# Redesigning a minibinder against an Alistipes TonB C-terminal domain

The target was a TonB C-terminal domain-containing protein from Alistipes, possibly just one domain of it: MKEDLPFVSAETLPRFQGQDLNGFRKWVQERIAPSKIVPGSGIPGRVVVSFVIDTTGRLTQIRILQSPDRSLSDEVVRVLKQSPRWEPGRQFDRKVPVKFCIPVDFRQRQQPTKQDRNRD

The starting design was a 72-residue minibinder: SPLTREERIFLQSFNAYDEIAPRAPPEERDRLTLDEWRRLFPDLSEEAIRARYRQFSRAYESGQFFFLAFPQ

Structure prediction before any mutation:
């Protein structure tokens, strides 16, 4: 009687250029075209994407789980397809595919808070 | 479009957490999120919900959002 949890981790996760998933998220966000990040335009921009790092370290099986706009999710796909090869994940000394789901932010500027006006 | 069961569960869990956690007092964040997850996943036992939440909150705090899937 087992129900697999959706957030199960591998014994050894894939690594991106010696970094974890946060390093990869930063790599992705640095490559998003600046024209897709429109400060003050009011479009909240978060795309949730999944992909698989396969047993050879290739980024495959890109799926858009949630997107506010096709142009943003298309941009995420374009950047993900540029990924260099990763170190694959391992379980019990075997290479295993690992699926990641990450948010990619197309930054929305925050309005100033009352703290900004009343620092002292 | 046909999200897999795992993708759907992740997305629902993520969206609920991301909506609740930044707006909740720290001492209420766990309770409010767990209450919403119980509503979203009524067929899961209390033990399963809490185990899932611990794993998710650890990943969220570290910035590593993922789940493991093996290709069929």

The site centred on the target's β-strands, with a hydrophobic patch around Val48, Leu65, Cys101 and Pro103, and positive charges nearby at Arg46, Arg63 and Lys99. A loop near the target's N-terminus presented Phe7 and Val8. The binder met this surface with its first helix, its third helix and its C-terminal tail.

All structures and changes in binding described here came from computation, and none was measured in the lab. In each round, a script made substitutions in the current lead, the best design up to that point.

## Round 1: Gln64Tyr/Phe70Leu

Binder Gln64 hydrogen-bonded to target Asp20, while Phe70 had no consistent contact. The pair was predicted to leave binding essentially unchanged, so the starting design stayed. Tyr64 rested against target Leu21, perhaps trading a polar contact for a hydrophobic one of similar worth, and Leu70 remained unengaged.

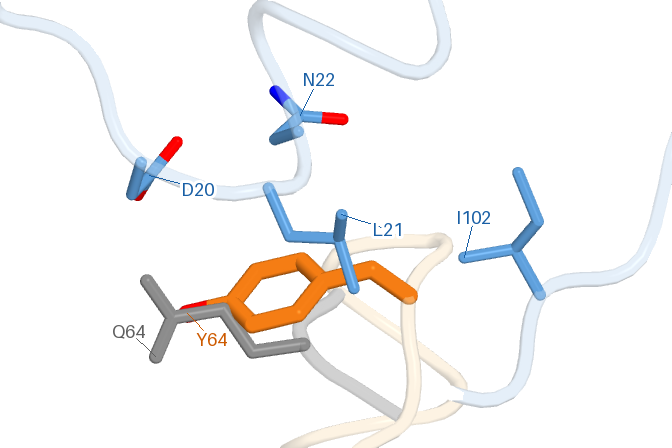
Gln64Tyr near target Asp20, Leu21 and Asn22, with the old side chain in gray, the new one in orange and the target's residues in blue. Only one of the repeated predictions is pictured each time, with dashes for its possible hydrogen bonds; only those that persist from model to model count as bonds in the text.

## Round 2: Arg5Met/Asn15Leu

In the binder's first helix, Arg5 only grazed target Glu3, and Asn15 hydrogen-bonded to target Gln66. Replacing them was expected to hurt binding, and the variant was dropped. Met5 found no partner, and binder Phe14 lost contact with target Arg46. Leu15 still touched Gln66, but its hydrocarbon side chain cannot hydrogen-bond, which may have contributed.

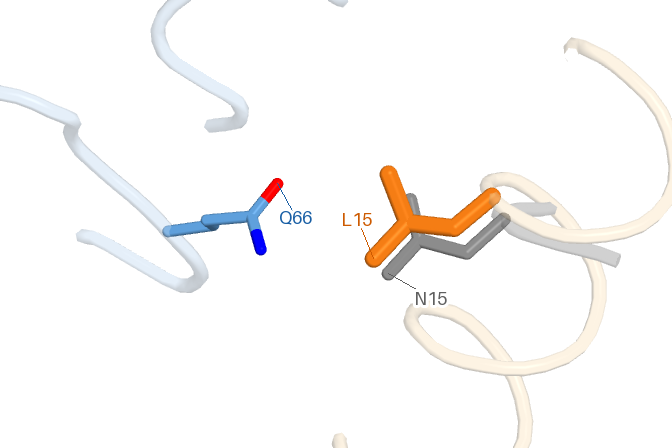
Asn15Leu beside target Gln66.

## Round 3: Phe14Met/Gln55Tyr

Binder Phe14 lay against target Arg46, Val48 and Pro103. Gln55, in the third helix, touched target Phe7 and hydrogen-bonded to its backbone. These substitutions were predicted to boost binding, and the variant became the current lead.

Met14 kept target Val48 and Pro103, while Tyr55 covered target Phe7 and Val8. The pose shifted too: binder Gln64 left target Asp20, Phe65 reached target Leu21 and Asn22, and the tail slid along the target's strand, so that Leu68 now paired with the backbone of target Cys101. Flexible methionine and broad, aromatic tyrosine both suit hydrophobic surfaces, though neither can be credited alone.

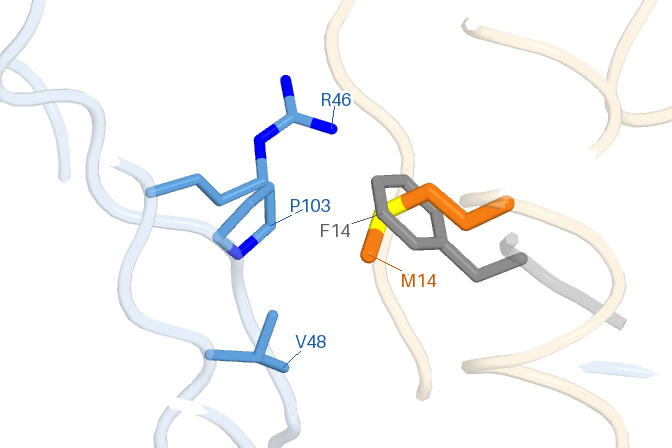
Phe14Met among target Arg46, Val48 and Pro103.

## Round 4: Ala51Arg/Phe67Ile

Binder Ala51, in the third helix, made no lasting contact, whereas Phe67 nestled among target Val8, Leu13, Leu21 and Phe100. By the model, this variant was much less likely to bind, and it was discarded. Arg51 formed a salt bridge with target Asp4, but Ile67 reached only Leu21, and binder Ala69 lost its backbone bond to target Phe7. The smaller, branched isoleucine probably could not fill the space the ring had occupied.

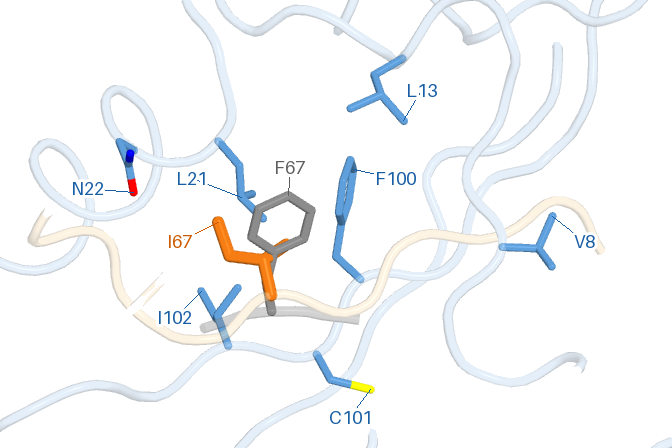
Phe67Ile with target Val8, Leu13, Leu21 and Phe100 around it.

## Round 5: Ser1Gly/Leu68Pro

Binder Ser1 hydrogen-bonded to target Arg63 through its side chain and backbone. Leu68 sat against target Cys101 and paired with its backbone. The substitutions were predicted to impair binding severely, leaving the lead unchanged. In a shifted pose, Gly1 had no stable contact, and Pro68 left Cys101 and touched target Phe7. Proline lacks the backbone NH used in strand pairing, making it a plausible culprit.

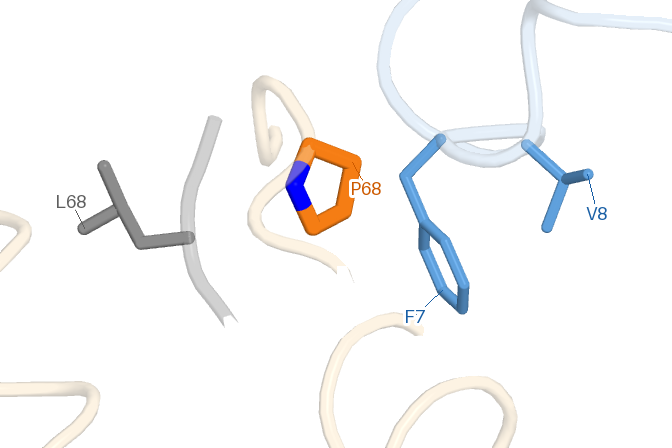
Leu68Pro near target Phe7 and Val8, with the old binder laid onto the new pose.

## Round 6: Phe67Ile/Leu68Pro

This round combined substitutions at the binder's ring beside target Phe100 and its strand residue paired with target Cys101. The variant was predicted to bind far more weakly and was not kept. The pose moved, with Ile67 touching only target Cys101 and Pro68 only target Phe7. Binder Phe65 also lost target Leu21. The tail had apparently given up both its hydrophobic anchor and part of its backbone pairing.

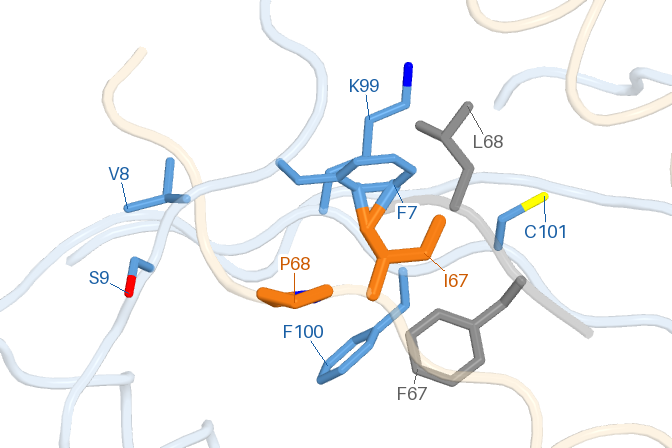
Phe67Ile/Leu68Pro near target Phe7, Phe100 and Cys101, with the old binder laid onto the new pose.

## Round 7: Ala51Arg/Ser57Ala

Neither Ala51 nor Ser57, both in the binder's third helix, had a regular partner on the target. Changing them was predicted to diminish binding, so the lead stood. Arg51 lay against target Pro6 without bonding to Asp4, and Ala57 stayed clear. Binder Phe56 lost target Phe7 while Phe10 gained target Val48, but these small changes offer no clear explanation.

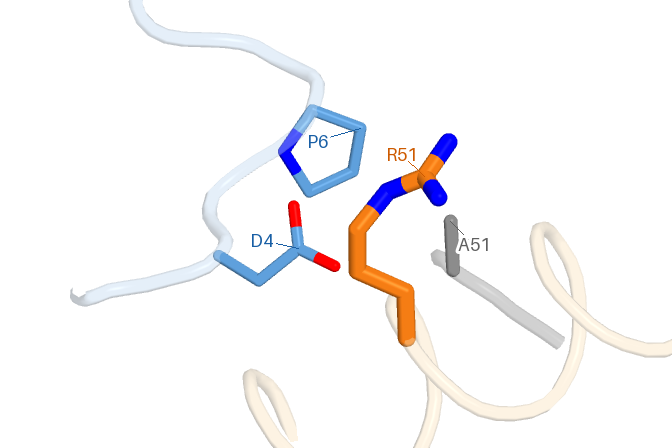
Ala51Arg near target Asp4 and Pro6.

## Round 8: Leu68Phe/Phe70Leu

Binder Leu68 paired with target Cys101, while Phe70 now paired with the backbone of target Lys99 and touched target Ser9. Swapping the two side chains was expected to hurt binding badly, and the swap was rejected.

The strand slipped out of register: Phe68 paired with target Lys99, Leu70 paired with target Pro97, and binder Ala69 lost its backbone bond to target Phe7. Phe70Leu had been part of a neutral pair in round 1, but position 70 was not yet at the interface then. Here, the side chains likely helped decide how the backbones lined up.

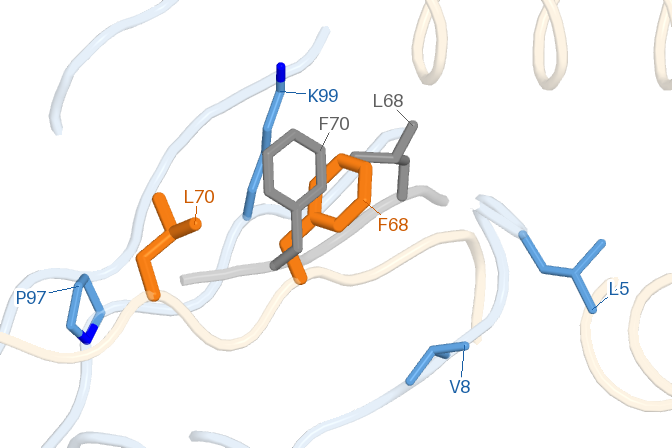
Leu68Phe/Phe70Leu near target Val8, Pro97 and Lys99, with the old binder laid onto the new pose.

## Round 9: Ser1Gln/Pro71Asn

Binder Ser1 bonded to target Arg63, and Pro71 rested on target Ser9 and Ala10. The model made this variant less likely to bind, and it went no further. Gln1 kept only the backbone bond to Arg63, while Asn71 merely brushed target Pro97. Losing proline's compact, rigid ring may have loosened the end of the strand.

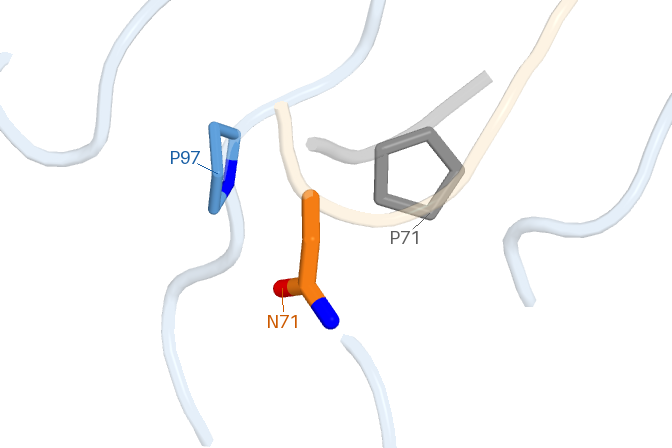
Pro71Asn near target Pro97, with the old binder laid onto the new pose.

## Round 10: Pro2Val/Gln72Asp

Binder Pro2 bonded through its backbone to target Arg63. Gln72 paired with the backbone of target Pro97 and touched target Lys99. A steep fall in predicted binding followed, and the lead was retained. Val2 preserved its bond, but the pose shifted, Asp72 came away from the target, and binder Phe65 lost target Leu21 and Asn22. Short, charged aspartate may be a poor substitute for glutamine lying along a strand, even with a lysine nearby.

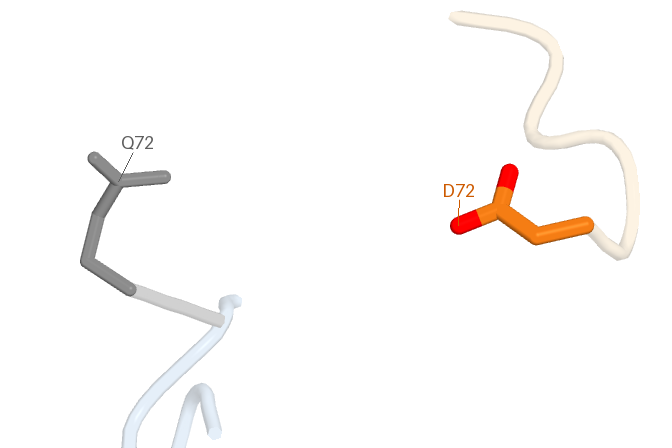
Gln72Asp, with the old binder laid onto the new pose and no target residue close enough to draw.

## Round 11: Arg52Ile/Phe67Tyr

Binder Arg52 leaned on target Phe7, and Phe67 occupied the cluster of target Val8, Leu13, Leu21 and Phe100. The pair was predicted to impair binding and was set aside. Ile52 touched target Leu5 and Phe7, but binder Tyr55 and Phe56 both lost Phe7. Tyr67 kept Leu21 and Phe100 while losing Val8 and Leu13. Together with the isoleucine variants, this suggests that the cluster suits phenylalanine's shape and nonpolar tip.

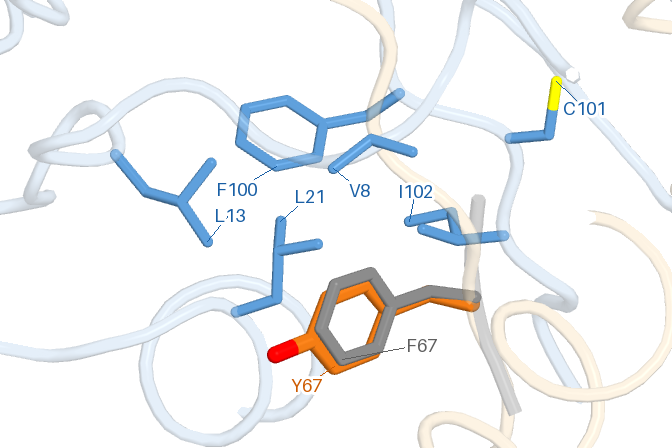
Phe67Tyr among target Val8, Leu13, Leu21 and Phe100.

## Round 12: Ala51Arg/Phe66Val

Binder Ala51 had no firm contact, and Phe66 only skimmed target Pro103. This combination was predicted to improve binding and became the current lead, carrying Met14 and Tyr55 with it.

Arg51 hydrogen-bonded to the backbone of target Asp4, Val66 still skimmed Pro103, and binder Leu68 gained target Phe7. Valine's preference for extended backbones may have helped the tail settle. Ala51Arg had also appeared in two variants with poorer predictions, so its own contribution remains uncertain.

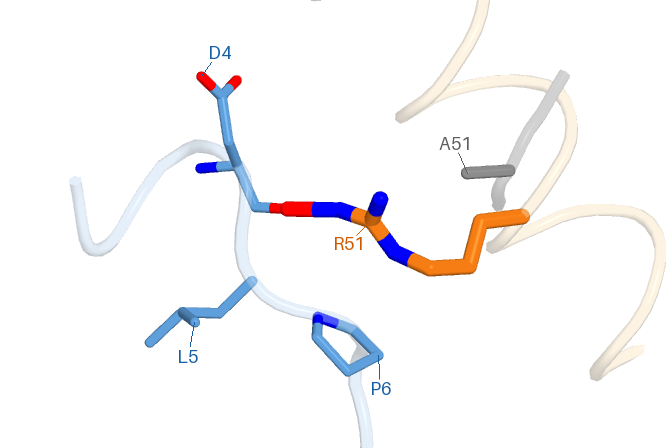
Ala51Arg beside target Asp4, Leu5 and Pro6.

## Round 13: Phe65Thr/Leu68Asp

Binder Phe65 spanned target Leu21, Asn22, Arg25, Ile102 and Pro103, while Leu68 contacted target Phe7 and Cys101. The substitutions were predicted to diminish binding drastically, and neither was adopted. The model could not place the binder reliably, so new contacts cannot be read. Putting small polar and charged groups into largely hydrophobic surroundings is a likely cause.

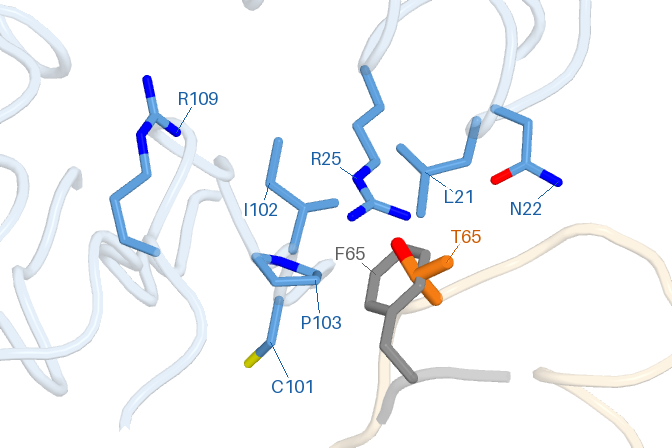
Phe65Thr near target Leu21, Asn22, Arg25, Ile102 and Pro103.

## Round 14: Glu7Gln/Arg51Tyr

Binder Glu7 formed salt bridges with target Arg63 and Lys99, and Arg51 bonded to the backbone of target Asp4. By the model, binding became far less likely, so the lead held. No trustworthy pose emerged. Glutamine keeps glutamate's shape but lacks the charge that complements those basic residues, although the tyrosine could also have been responsible.

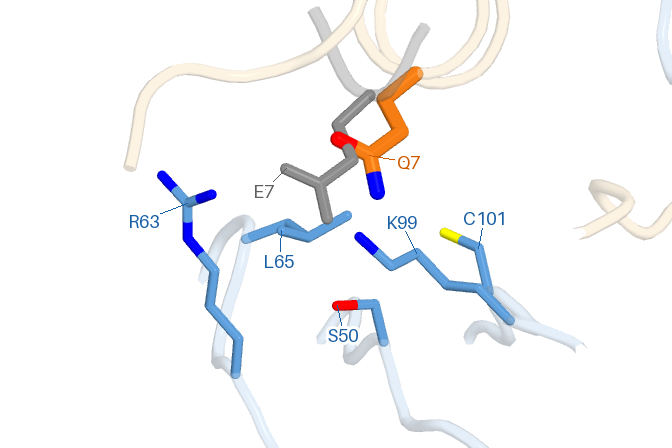
Glu7Gln near target Arg63, Leu65 and Lys99.

## Round 15: Ser13Asn/Asp18Asn

Binder Ser13 made only glancing contact with target Phe7, while Asp18 formed a salt bridge with target Arg46. The variant was predicted to bind much more weakly and was abandoned. Its placement was again uncertain. Neutralizing Asp18 would remove the salt bridge, and asparagine, a poor helix former, may also have unsettled the first helix.

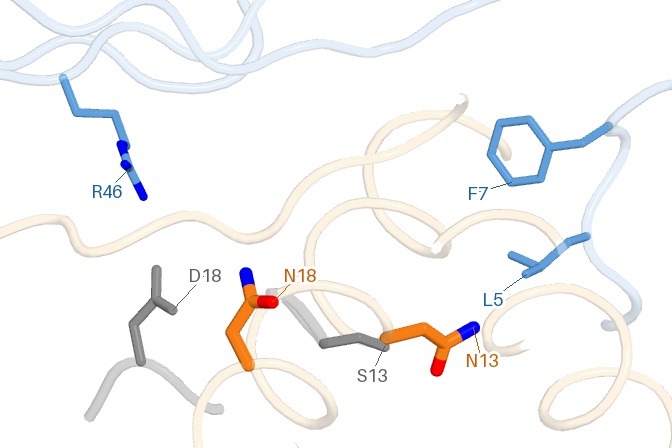
Ser13Asn/Asp18Asn near target Leu5, Phe7 and Arg46.

## Round 16: Leu68Phe/Ala69Arg

Binder Leu68 paired with target Cys101. Ala69 paired with the backbone of target Phe7 and Ser9, tucked against target Val8 and Phe100. The changes were expected to hurt binding greatly and were not carried forward. In an altered pose, Phe68 had no dependable contact and Arg69 hardly reached Val8. A strand held between two target segments probably has little room for such bulky replacements.

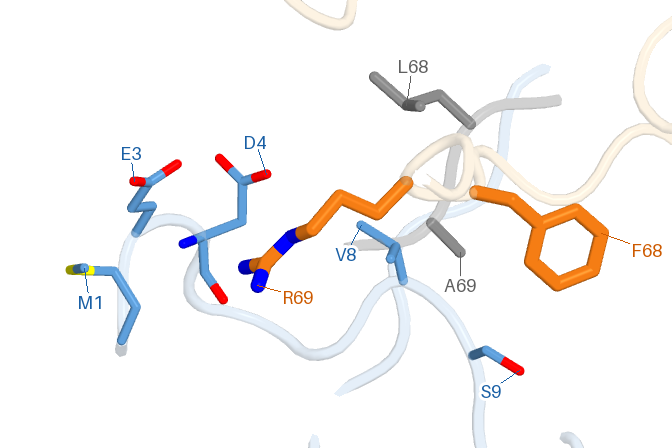
Leu68Phe/Ala69Arg near target Asp4, Val8 and Ser9, with the old binder laid onto the new pose.

## Round 17: Asn15Arg/Gln72Arg

Binder Asn15 hydrogen-bonded to target Gln66, and Gln72 held target Pro97 and Lys99. Predicted binding fell sharply, and the lead stayed in place. Arg15 still bonded to Gln66, but binder Met14 lost target Pro103. Arg72 touched Pro97 without the backbone bond or the Lys99 contact. Aspartate had lost those as well, which points to glutamine's particular fit more than to simple charge repulsion.

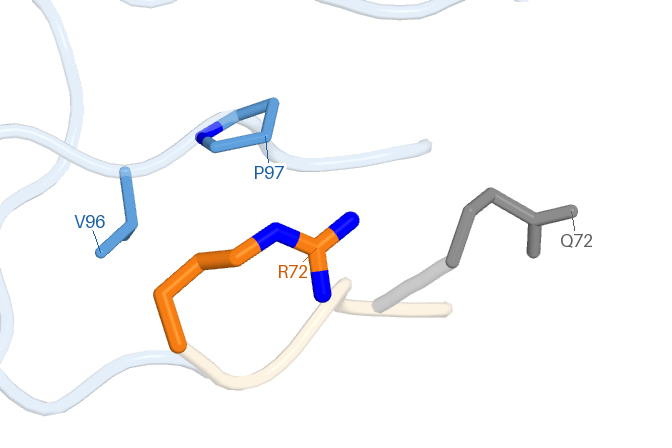
Gln72Arg beside target Val96 and Pro97, with the old binder laid onto the new pose.

## Round 18: Glu7Arg/Phe70Met

Binder Glu7 bridged target Arg63 and Lys99, while Phe70 touched target Leu5 and Ser9 and paired with Lys99. The pair was predicted to impair binding heavily and was turned down. The model found no convincing arrangement for the complex. As in round 14, the negative charge at position 7 was gone, this time replaced by one likely to repel its former partners. Losing the ring at position 70 may have added to the damage.

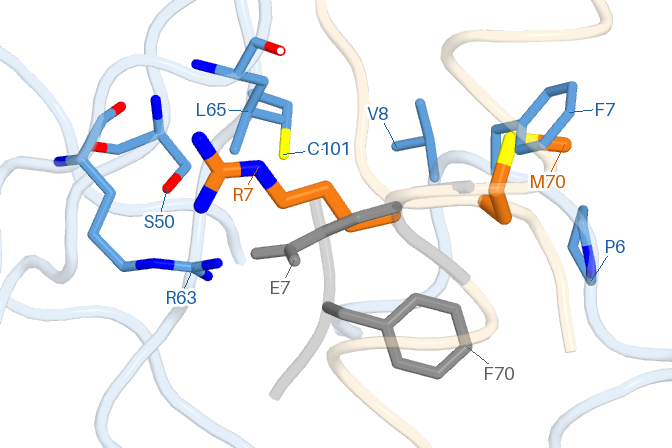
Glu7Arg/Phe70Met near target Phe7, Arg63, Leu65 and Cys101, with the variant laid onto the earlier design's pose.

## The best design

The round 12 design was the best overall, carrying Phe14Met/Ala51Arg/Gln55Tyr/Phe66Val. It was predicted to bind far more tightly than the starting design, and the model was confident in its interface.

Its sequence was: SPLTREERIFLQSMNAYDEIAPRAPPEERDRLTLDEWRRLFPDLSEEAIRRRYRYFSRAYESGQFVFLAFPQ

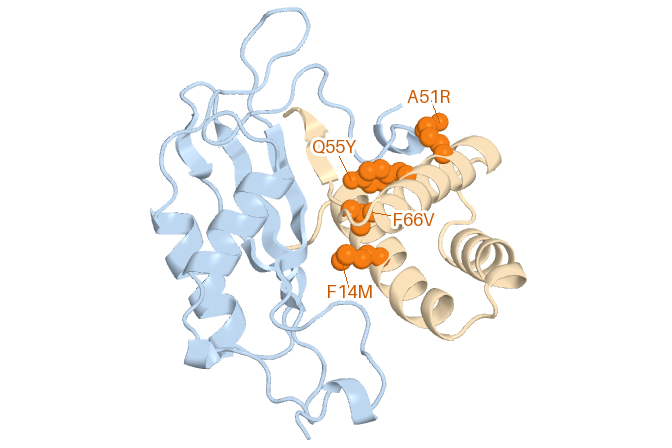
The whole final complex, with the target in pale blue, the binder in pale orange and the side chains that differ from the start as orange spheres.

## What this target wants

Because substitutions came in pairs, preferences at single positions are inferences. Above all, the predictions favored a binder strand, residues 68 to 72, that pairs with target Cys101, Lys99 and Pro97 on one side and target Phe7 and Ser9 on the other. It did best with a medium aliphatic Leu68, a small Ala69, an aromatic Phe70, a rigid Pro71 and a neutral Gln72. Just before it, binder Phe65 covered target Leu21 and Pro103, and Phe67 filled the cluster around target Phe100. Position 66 needed no ring.

In the binder's first helix, the predictions favored acidic Glu7 and Asp18 opposite target Arg63, Lys99 and Arg46. They also favored hydrophobic Met14 over target Val48, beside the untested Phe10 and Leu11, and Asn15 facing target Gln66. In the third helix, the best design had aromatic Tyr55 and Phe56 on target Phe7, with Arg51 and Arg52 bonding to the nearby target backbone.

The changes to avoid, by these predictions, are removing the first helix's negative charges, replacing the rings at binder positions 65 and 67, and putting proline, charge or extra bulk at 68 and 69.